Biochemist: The target is the response regulatory domain of hybrid signal transduction histidine kinase H from Dictyostelium discoideum.

Its sequence is: KIMVAEDSLVNQKVACRFLTKLGYKKEEIIFVVNGQQAIDHIENVEMVDVILMDMQMPEVDGCEATTRIRMRYPTTGPHIIGLTANAFNEDKDKCLLSGMCHYLAKPVKMDILAVELKRAW

The starting minibinder, 78 residues long, is: SERKKEIKALKKRLKKLEKWSKKYNKIAKREAKKLLKEAKSKEDKKEIKKSYKIFSKFLEKKYEKLKKKVLKKIKALL

Folding the sequences together gives this model.
Amino acid sequence: KIMVAEDSLVNQKVACRFLTKLGYKKEEIIFVVNGQQAIDHIENVEMVDVILMDMQMPEVDGCEATTRIRMRYPTTGPHIIGLTANAFNEDKDKCLLSGMCHYLAKPVKMDILAVELKRAW
Amino acid sequence: SERKKEIKALKKRLKKLEKWSKKYNKIAKREAKKLLKEAKSKEDKKEIKKSYKIFSKFLEKKYEKLKKKVLKKIKALL
């Protein structure tokens, strides 16, 4: 199961299209609109294998959500891939220091997403 | 000089690395405290403390790795 944490419904739709083209079934894809919803889903509904975590979300940002999830499940938790608008050292450093495994620059390209999802598994 | 400007930028990056490391360690500690307050059994509390230790160590290793890389770049410019 894959979670997409993204506050833009348009971007969620694009991610859904990319993931279904890569062979994921729609029922395997979970969409949340902020970091708190990501935490709540994992805690109250089900664990997921991978999170595509947008860094720029309102209320609980992606880095804070990552840190909170990784603290709760440091060995059994999901593989968290950051989605960053800016691949400069500052955003890269923040992704890594919050506990993310990898990061991808937005706009996300399907071929790069496929490579990073393969590494997560 | 260009060299001095580059060293200054790298020193600024070191300060930011420390700032963010402290921020995310504080968030992890706060989350651990929240879970300990909500824990119902001694066994659950023990597991929470173990999880915090593992993750805290992971964050420290990440910070030290990045810090070491930046310090190496500064040394190469001296």

What site does it cover?

Structural biologist: Every structure and binding outcome here is computationally predicted, not measured. Two binder helices lie across the target's hydrophobic Met71, Pro74, Leu96 and Leu97. The target's basic Arg68 and Arg72 border one end of this site, and its acidic Glu90 and Asp93 the other.

Biochemist: Is L17I+K62R a gain or a loss for binding?

Structural biologist: A predicted gain, so this becomes the working design. On binder helix 1, Ile17 keeps leucine's contact with target Asp93 and adds Leu97. On helix 2, Lys62 only grazes the target, whereas Arg62 packs against target Leu96 and hydrogen-bonds to the backbone of Leu96 and Met100. Arginine's several donors probably suit those carbonyls, though either substitution could be responsible.

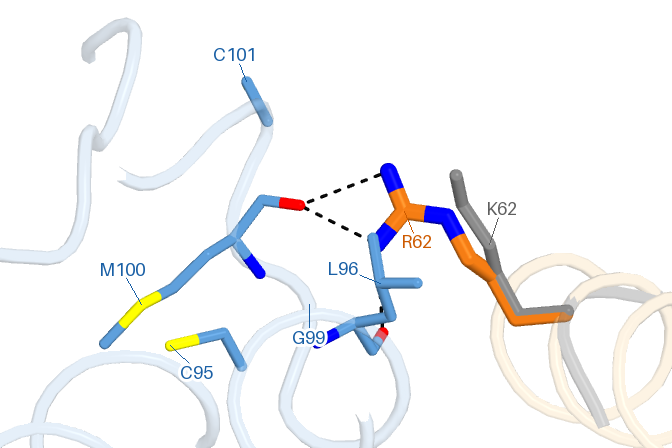
K62R, with the old side chain gray, the new one orange, and target residues, including Leu96 and Met100, blue. The close-ups each come from a single predicted structure, whose polar contacts are dashed; the text counts only contacts that most of the models share.

Biochemist: With S21Y+I48W, is binding tightened or loosened?

Structural biologist: Neither, by the look of the prediction, and the working design stays. Tyr21 on helix 1 merely brushes target Leu97, as serine does. Trp48 on helix 2 reaches target Arg72, where isoleucine has no stable contact, but binder Glu31 stops packing against that arginine, perhaps cancelling any benefit.

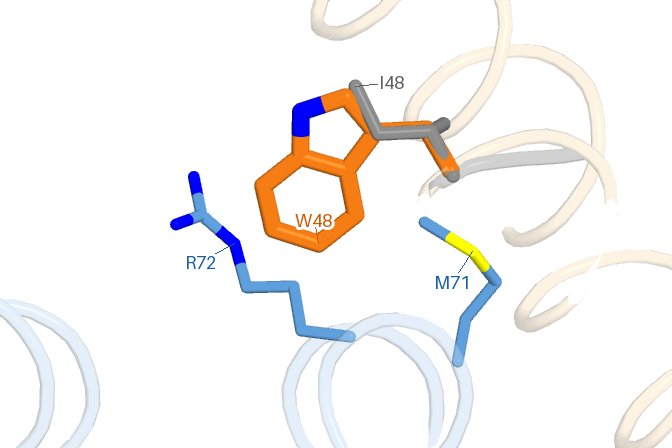
I48W beside target Met71 and Arg72.

Biochemist: What is the expected effect of E31Y+L66S?

Structural biologist: Essentially none is expected, so neither is kept. On helix 1, Tyr31 trades glutamate's salt bridges with target Arg68 and Arg72 for a hydrogen bond to target Glu43. On helix 2, Ser66 gives up leucine's packing against target Asp93 and Leu97. New contacts may offset these losses.

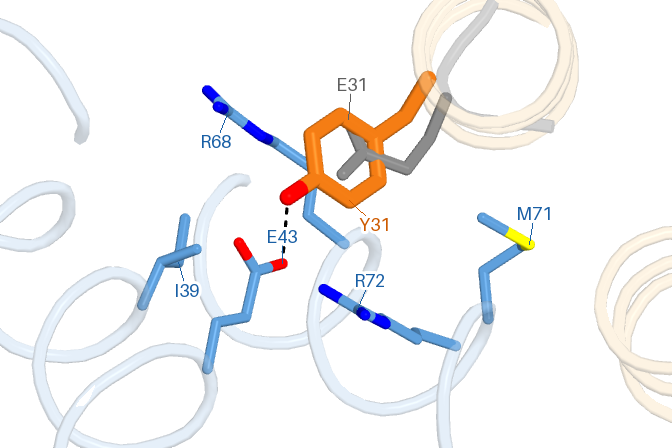
E31Y with target Glu43, Arg68, Met71 and Arg72.

Biochemist: Does R13F+I54G count as a gain or a loss?

Structural biologist: A large predicted loss. Phe13 on helix 1 lies against target Glu90 and Asp93 but cannot make arginine's salt bridge to Asp93. Gly54 on helix 2 has no side chain to replace isoleucine against target Pro74 and Thr75, and glycine can also destabilize a helix. Both plausibly contribute.

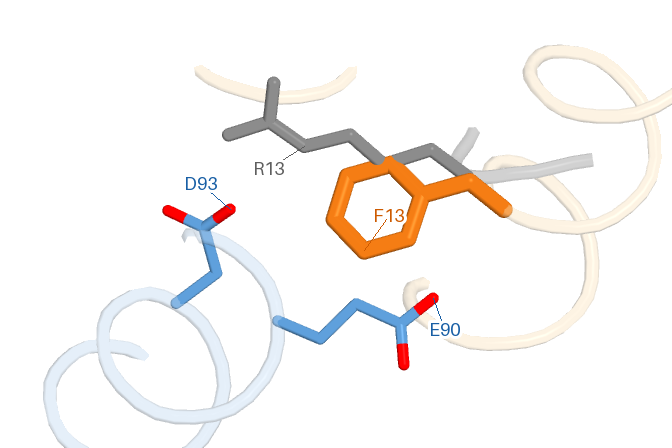
R13F beside target Glu90 and Asp93.

Biochemist: Does K34W+K69Y tighten or loosen binding?

Structural biologist: Neither, as modelled, so both are left behind. Binder Lys34 on helix 1 sits near target Arg68 and Arg72, and Lys69 on helix 2 near target Lys92. Removing these like charges might seem helpful, but Trp34 only skims Arg72 and Tyr69 finds no lasting partner. The repulsion may be weak to begin with.

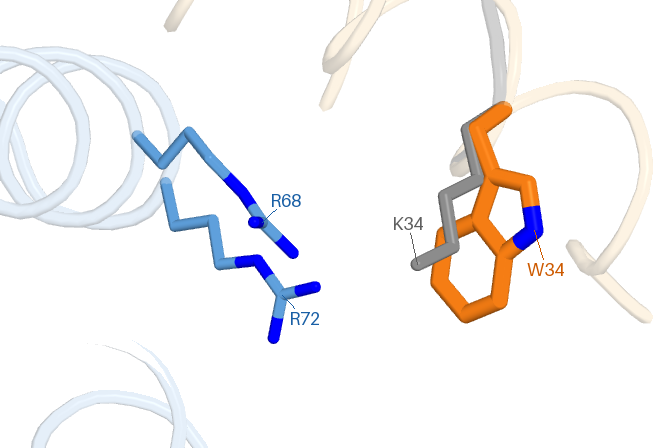
K34W near target Arg68 and Arg72.

Biochemist: What should I expect from W20R+E31Q+A32I?

Structural biologist: It is expected to diminish binding. All three sit on helix 1. Binder Trp20 covers target Glu90, Asp93, Lys94 and Leu97; Arg20 forms a salt bridge with Glu90 but leaves Asp93 and Leu97 and puts positive charge beside Lys94. Gln31 loses both of glutamate's salt bridges, and Ile32 makes less contact with target Met71 than alanine does. Their effects cannot be separated.

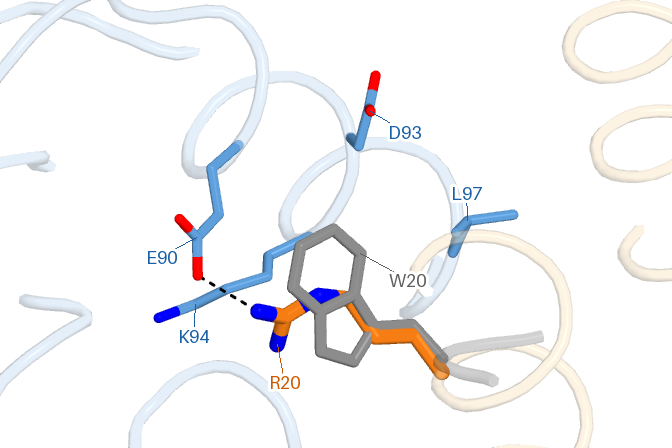
W20R with target Glu90, Asp93, Lys94 and Leu97.

Biochemist: Is K23Y+A28Y+R62N a gain or a loss?

Structural biologist: A computed loss. On helix 1, Tyr23 swaps lysine's glancing contact with target Asp61 for a hydrogen bond to Glu64, and Tyr28 extends alanine's contact with target Met71 to Thr67. However, the shorter binder Asn62 holds target Leu96 without bonding to Met100. That missing bond, or the bulk at binder position 28, may outweigh the additions.

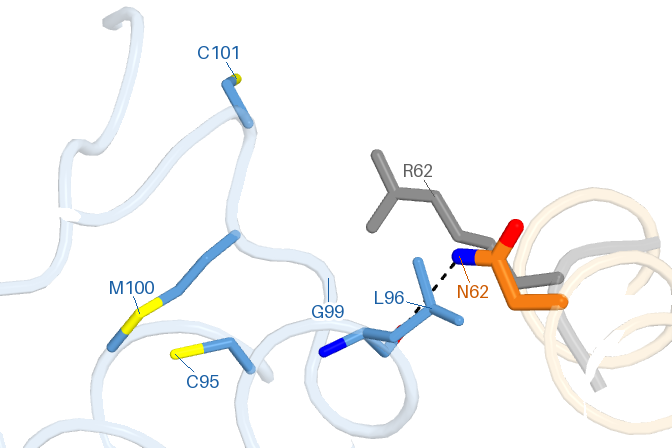
R62N near target Leu96, Gly99 and Met100.

Biochemist: With F55Q+R62F, is binding tighter or looser?

Structural biologist: Much looser, in the prediction. Phe55 on helix 2 rests against target Thr67, Arg70 and Met71, and glutamine loses Thr67. Binder Phe62 packs against target Leu96 and Leu97, but its ring cannot supply arginine's hydrogen bonds to the backbone. I infer that hydrophobic contact is a poor replacement there.

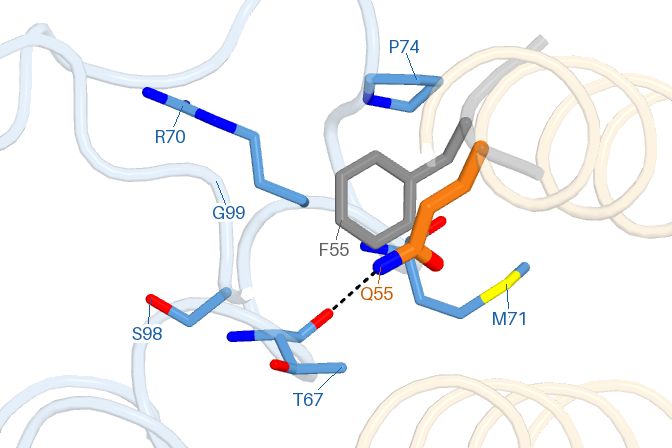
F55Q with target Thr67, Arg70 and Met71.

Biochemist: How is R13I+F55Y expected to affect binding?

Structural biologist: It is expected to weaken it. Binder Ile13 loses the salt bridge and scarcely reaches target Asp93. Binder Tyr55 keeps phenylalanine's partners, yet binder Ile17 and Trp20 both lose their packing against target Leu97. The missing charge or the added hydroxyl could be the cause.

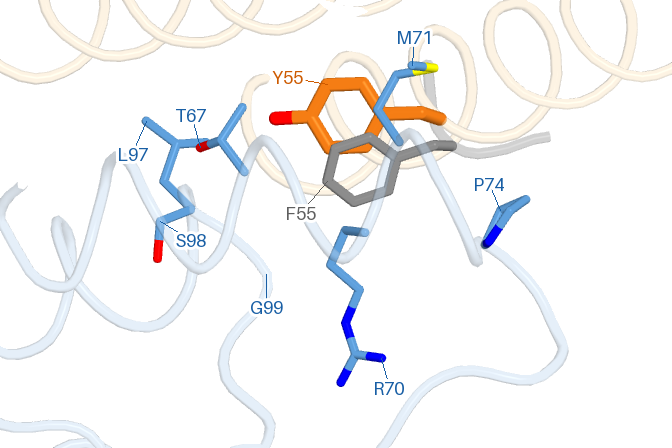
F55Y with target Thr67, Arg70, Met71 and Leu97.

Biochemist: And L35W+F55Y, gain or loss?

Structural biologist: A predicted loss. Trp35 on helix 1 retains leucine's contacts with target Met71 and Arg72, and Tyr55 again keeps its partners, so their own contacts don't explain it. Both Tyr55 designs, though, take binder Ile17 and Trp20 off target Leu97, hinting that the hydroxyl shifts how the binder sits.

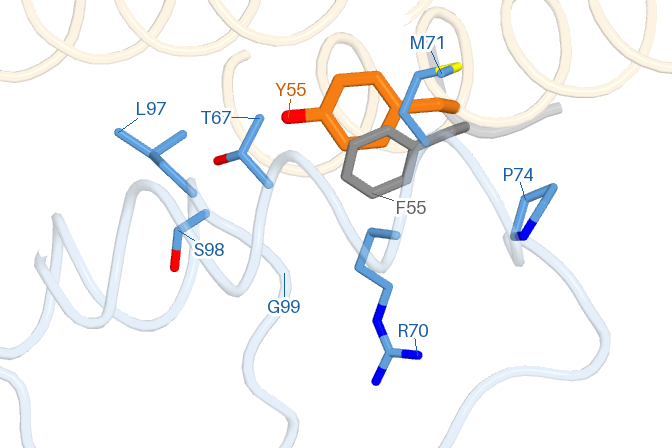
F55Y amid target Arg70, Met71, Pro74 and Leu97.

Biochemist: Does R13L+S51D tighten or loosen binding?

Structural biologist: It loosens it, as modelled. Binder Leu13 forfeits the salt bridge to target Asp93, while Asp51 on helix 2 lies against target Pro74 just as serine does. Each design with a hydrophobic residue at binder position 13 fares worse, suggesting that Asp93 prefers a polar partner, though none isolates that substitution.

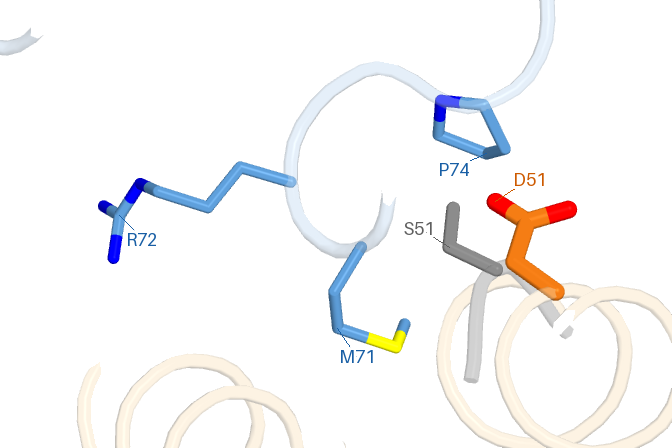
S51D near target Met71, Arg72 and Pro74.

Biochemist: What is the expected effect of R13N+F55Q+F58Q?

Structural biologist: Binding is expected to stay about the same, and the working design stands. Binder Asn13 replaces the salt bridge with a hydrogen bond to target Asp93, which may suffice. Gln55 again loses target Thr67, while Gln58 on helix 2 exchanges phenylalanine's contact with target Arg70 for packing and a backbone hydrogen bond at Pro74. Since Gln55 is tolerated here, R62F looks the likelier cause of the F55Q+R62F loss, unless these new bonds are compensating.

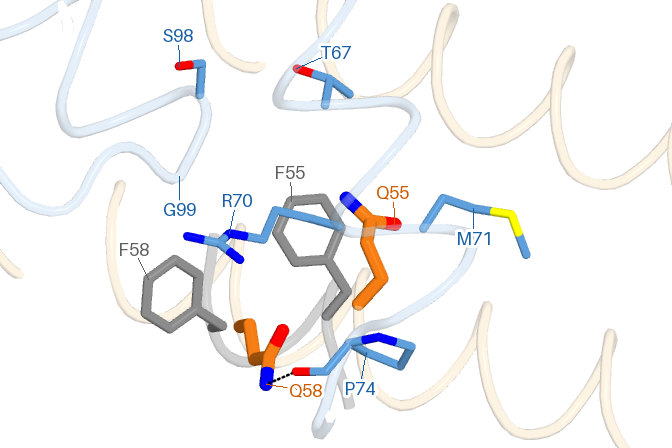
F55Q+F58Q with target Thr67, Arg70, Met71 and Pro74.

Biochemist: Would R62Y+L66A be a gain or a loss?

Structural biologist: A large computed loss. Binder Tyr62 hydrogen-bonds to target Asp93 and packs against Leu96 and Leu97, but the backbone bonds vanish. Binder Ala66 loses leucine's contacts with Asp93 and Leu97. Because a small serine is tolerated there in another design, losing Arg62 probably matters more.

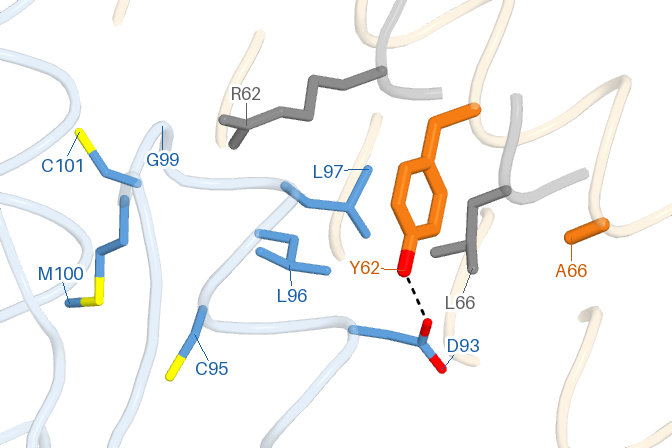
R62Y+L66A with target Asp93, Leu96, Leu97 and Met100.

Biochemist: With R30H+I54S, is binding tightened or loosened?

Structural biologist: Loosened, going by the prediction. Neither arginine nor histidine at position 30 of helix 1 engages the target consistently. Suspicion therefore falls on the binder's small, polar Ser54, which gives up isoleucine's packing against target Pro74 and Thr75.

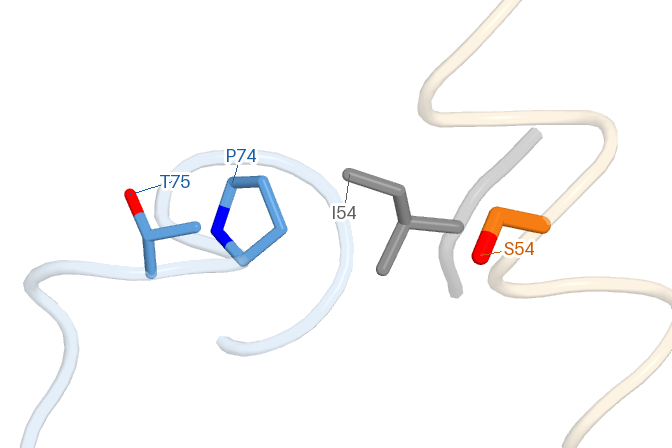
I54S beside target Pro74 and Thr75.

Biochemist: What effect should A28W+E31Q+I54M have?

Structural biologist: It is expected to diminish binding greatly. Binder Met54 keeps isoleucine's partners, Gln31 loses the salt bridges to target Arg68 and Arg72, and Trp28 touches target Thr67 as well as Met71. The Tyr31 design manages without those bridges, so they may not be the whole explanation. As with Tyr28, a large ring replacing alanine may crowd the interface.

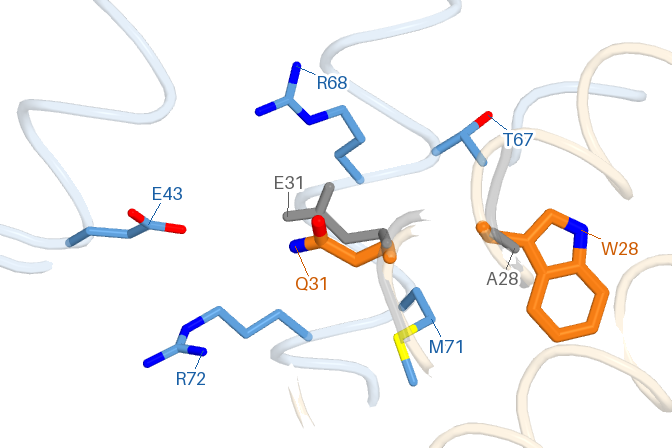
A28W+E31Q with target Thr67, Arg68, Met71 and Arg72.

Biochemist: Is W20N+D44R+S51N a gain or a loss?

Structural biologist: A predicted gain, and all three join the working design. Binder Asn51 keeps serine's contact with target Pro74 and adds a hydrogen bond to the backbone of Arg72, a plausible benefit of its longer amide side chain. Position 44 on helix 2 has no stable target contact before or after. Binder Asn20 retains only target Lys94 among tryptophan's partners, so that broad packing seems dispensable here. No single substitution can take the credit.

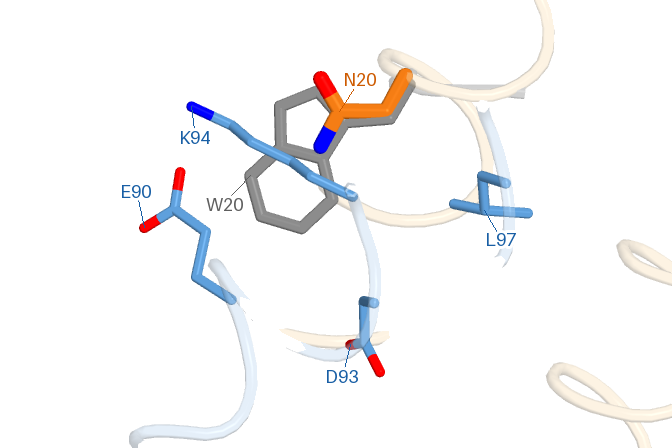
W20N with target Glu90, Asp93, Lys94 and Leu97.

Biochemist: Which design is best overall?

Structural biologist: The one carrying L17I+W20N+D44R+S51N+K62R. It is predicted to bind better than the start, with a confidently modelled interface.

Its sequence is: SERKKEIKALKKRLKKIEKNSKKYNKIAKREAKKLLKEAKSKERKKEIKKNYKIFSKFLEKRYEKLKKKVLKKIKALL

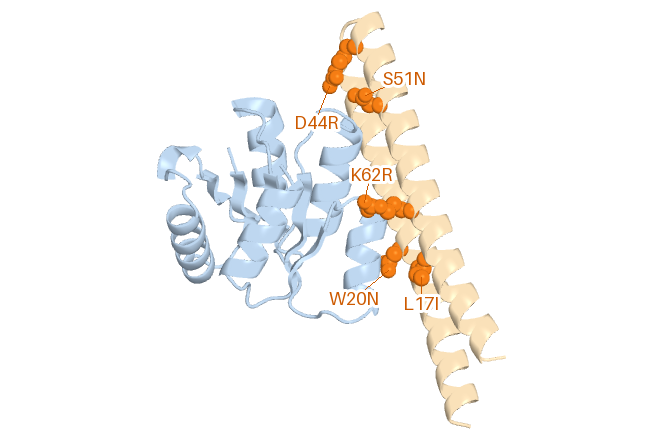
The whole final complex, with the target pale blue, the binder pale orange, and side chains that differ from the start as orange spheres.

Biochemist: What does this target want from a binder?

Structural biologist: Reading across these combined substitutions, the predictions favor hydrogen bonds to the target's backbone: from binder Arg62 to Leu96 and Met100, and possibly from Asn51 to Arg72. They also favor a polar partner for target Asp93 at binder position 13, either arginine or asparagine.

For packing, they favor binder Ile17 against target Leu97, Ile54 against Pro74 and Thr75, and Phe55 and a small Ala28 against Met71. Binder Tyr24 and Ile27 also line the interface but are never varied. Binder Glu31 complements target Arg68 and Arg72, although tyrosine is tolerated.

Designs are predicted to fare worse with aromatic residues at binder position 28 or 62, hydrophobic ones at 13, glutamine at 31, tyrosine at 55, or very small side chains at 54.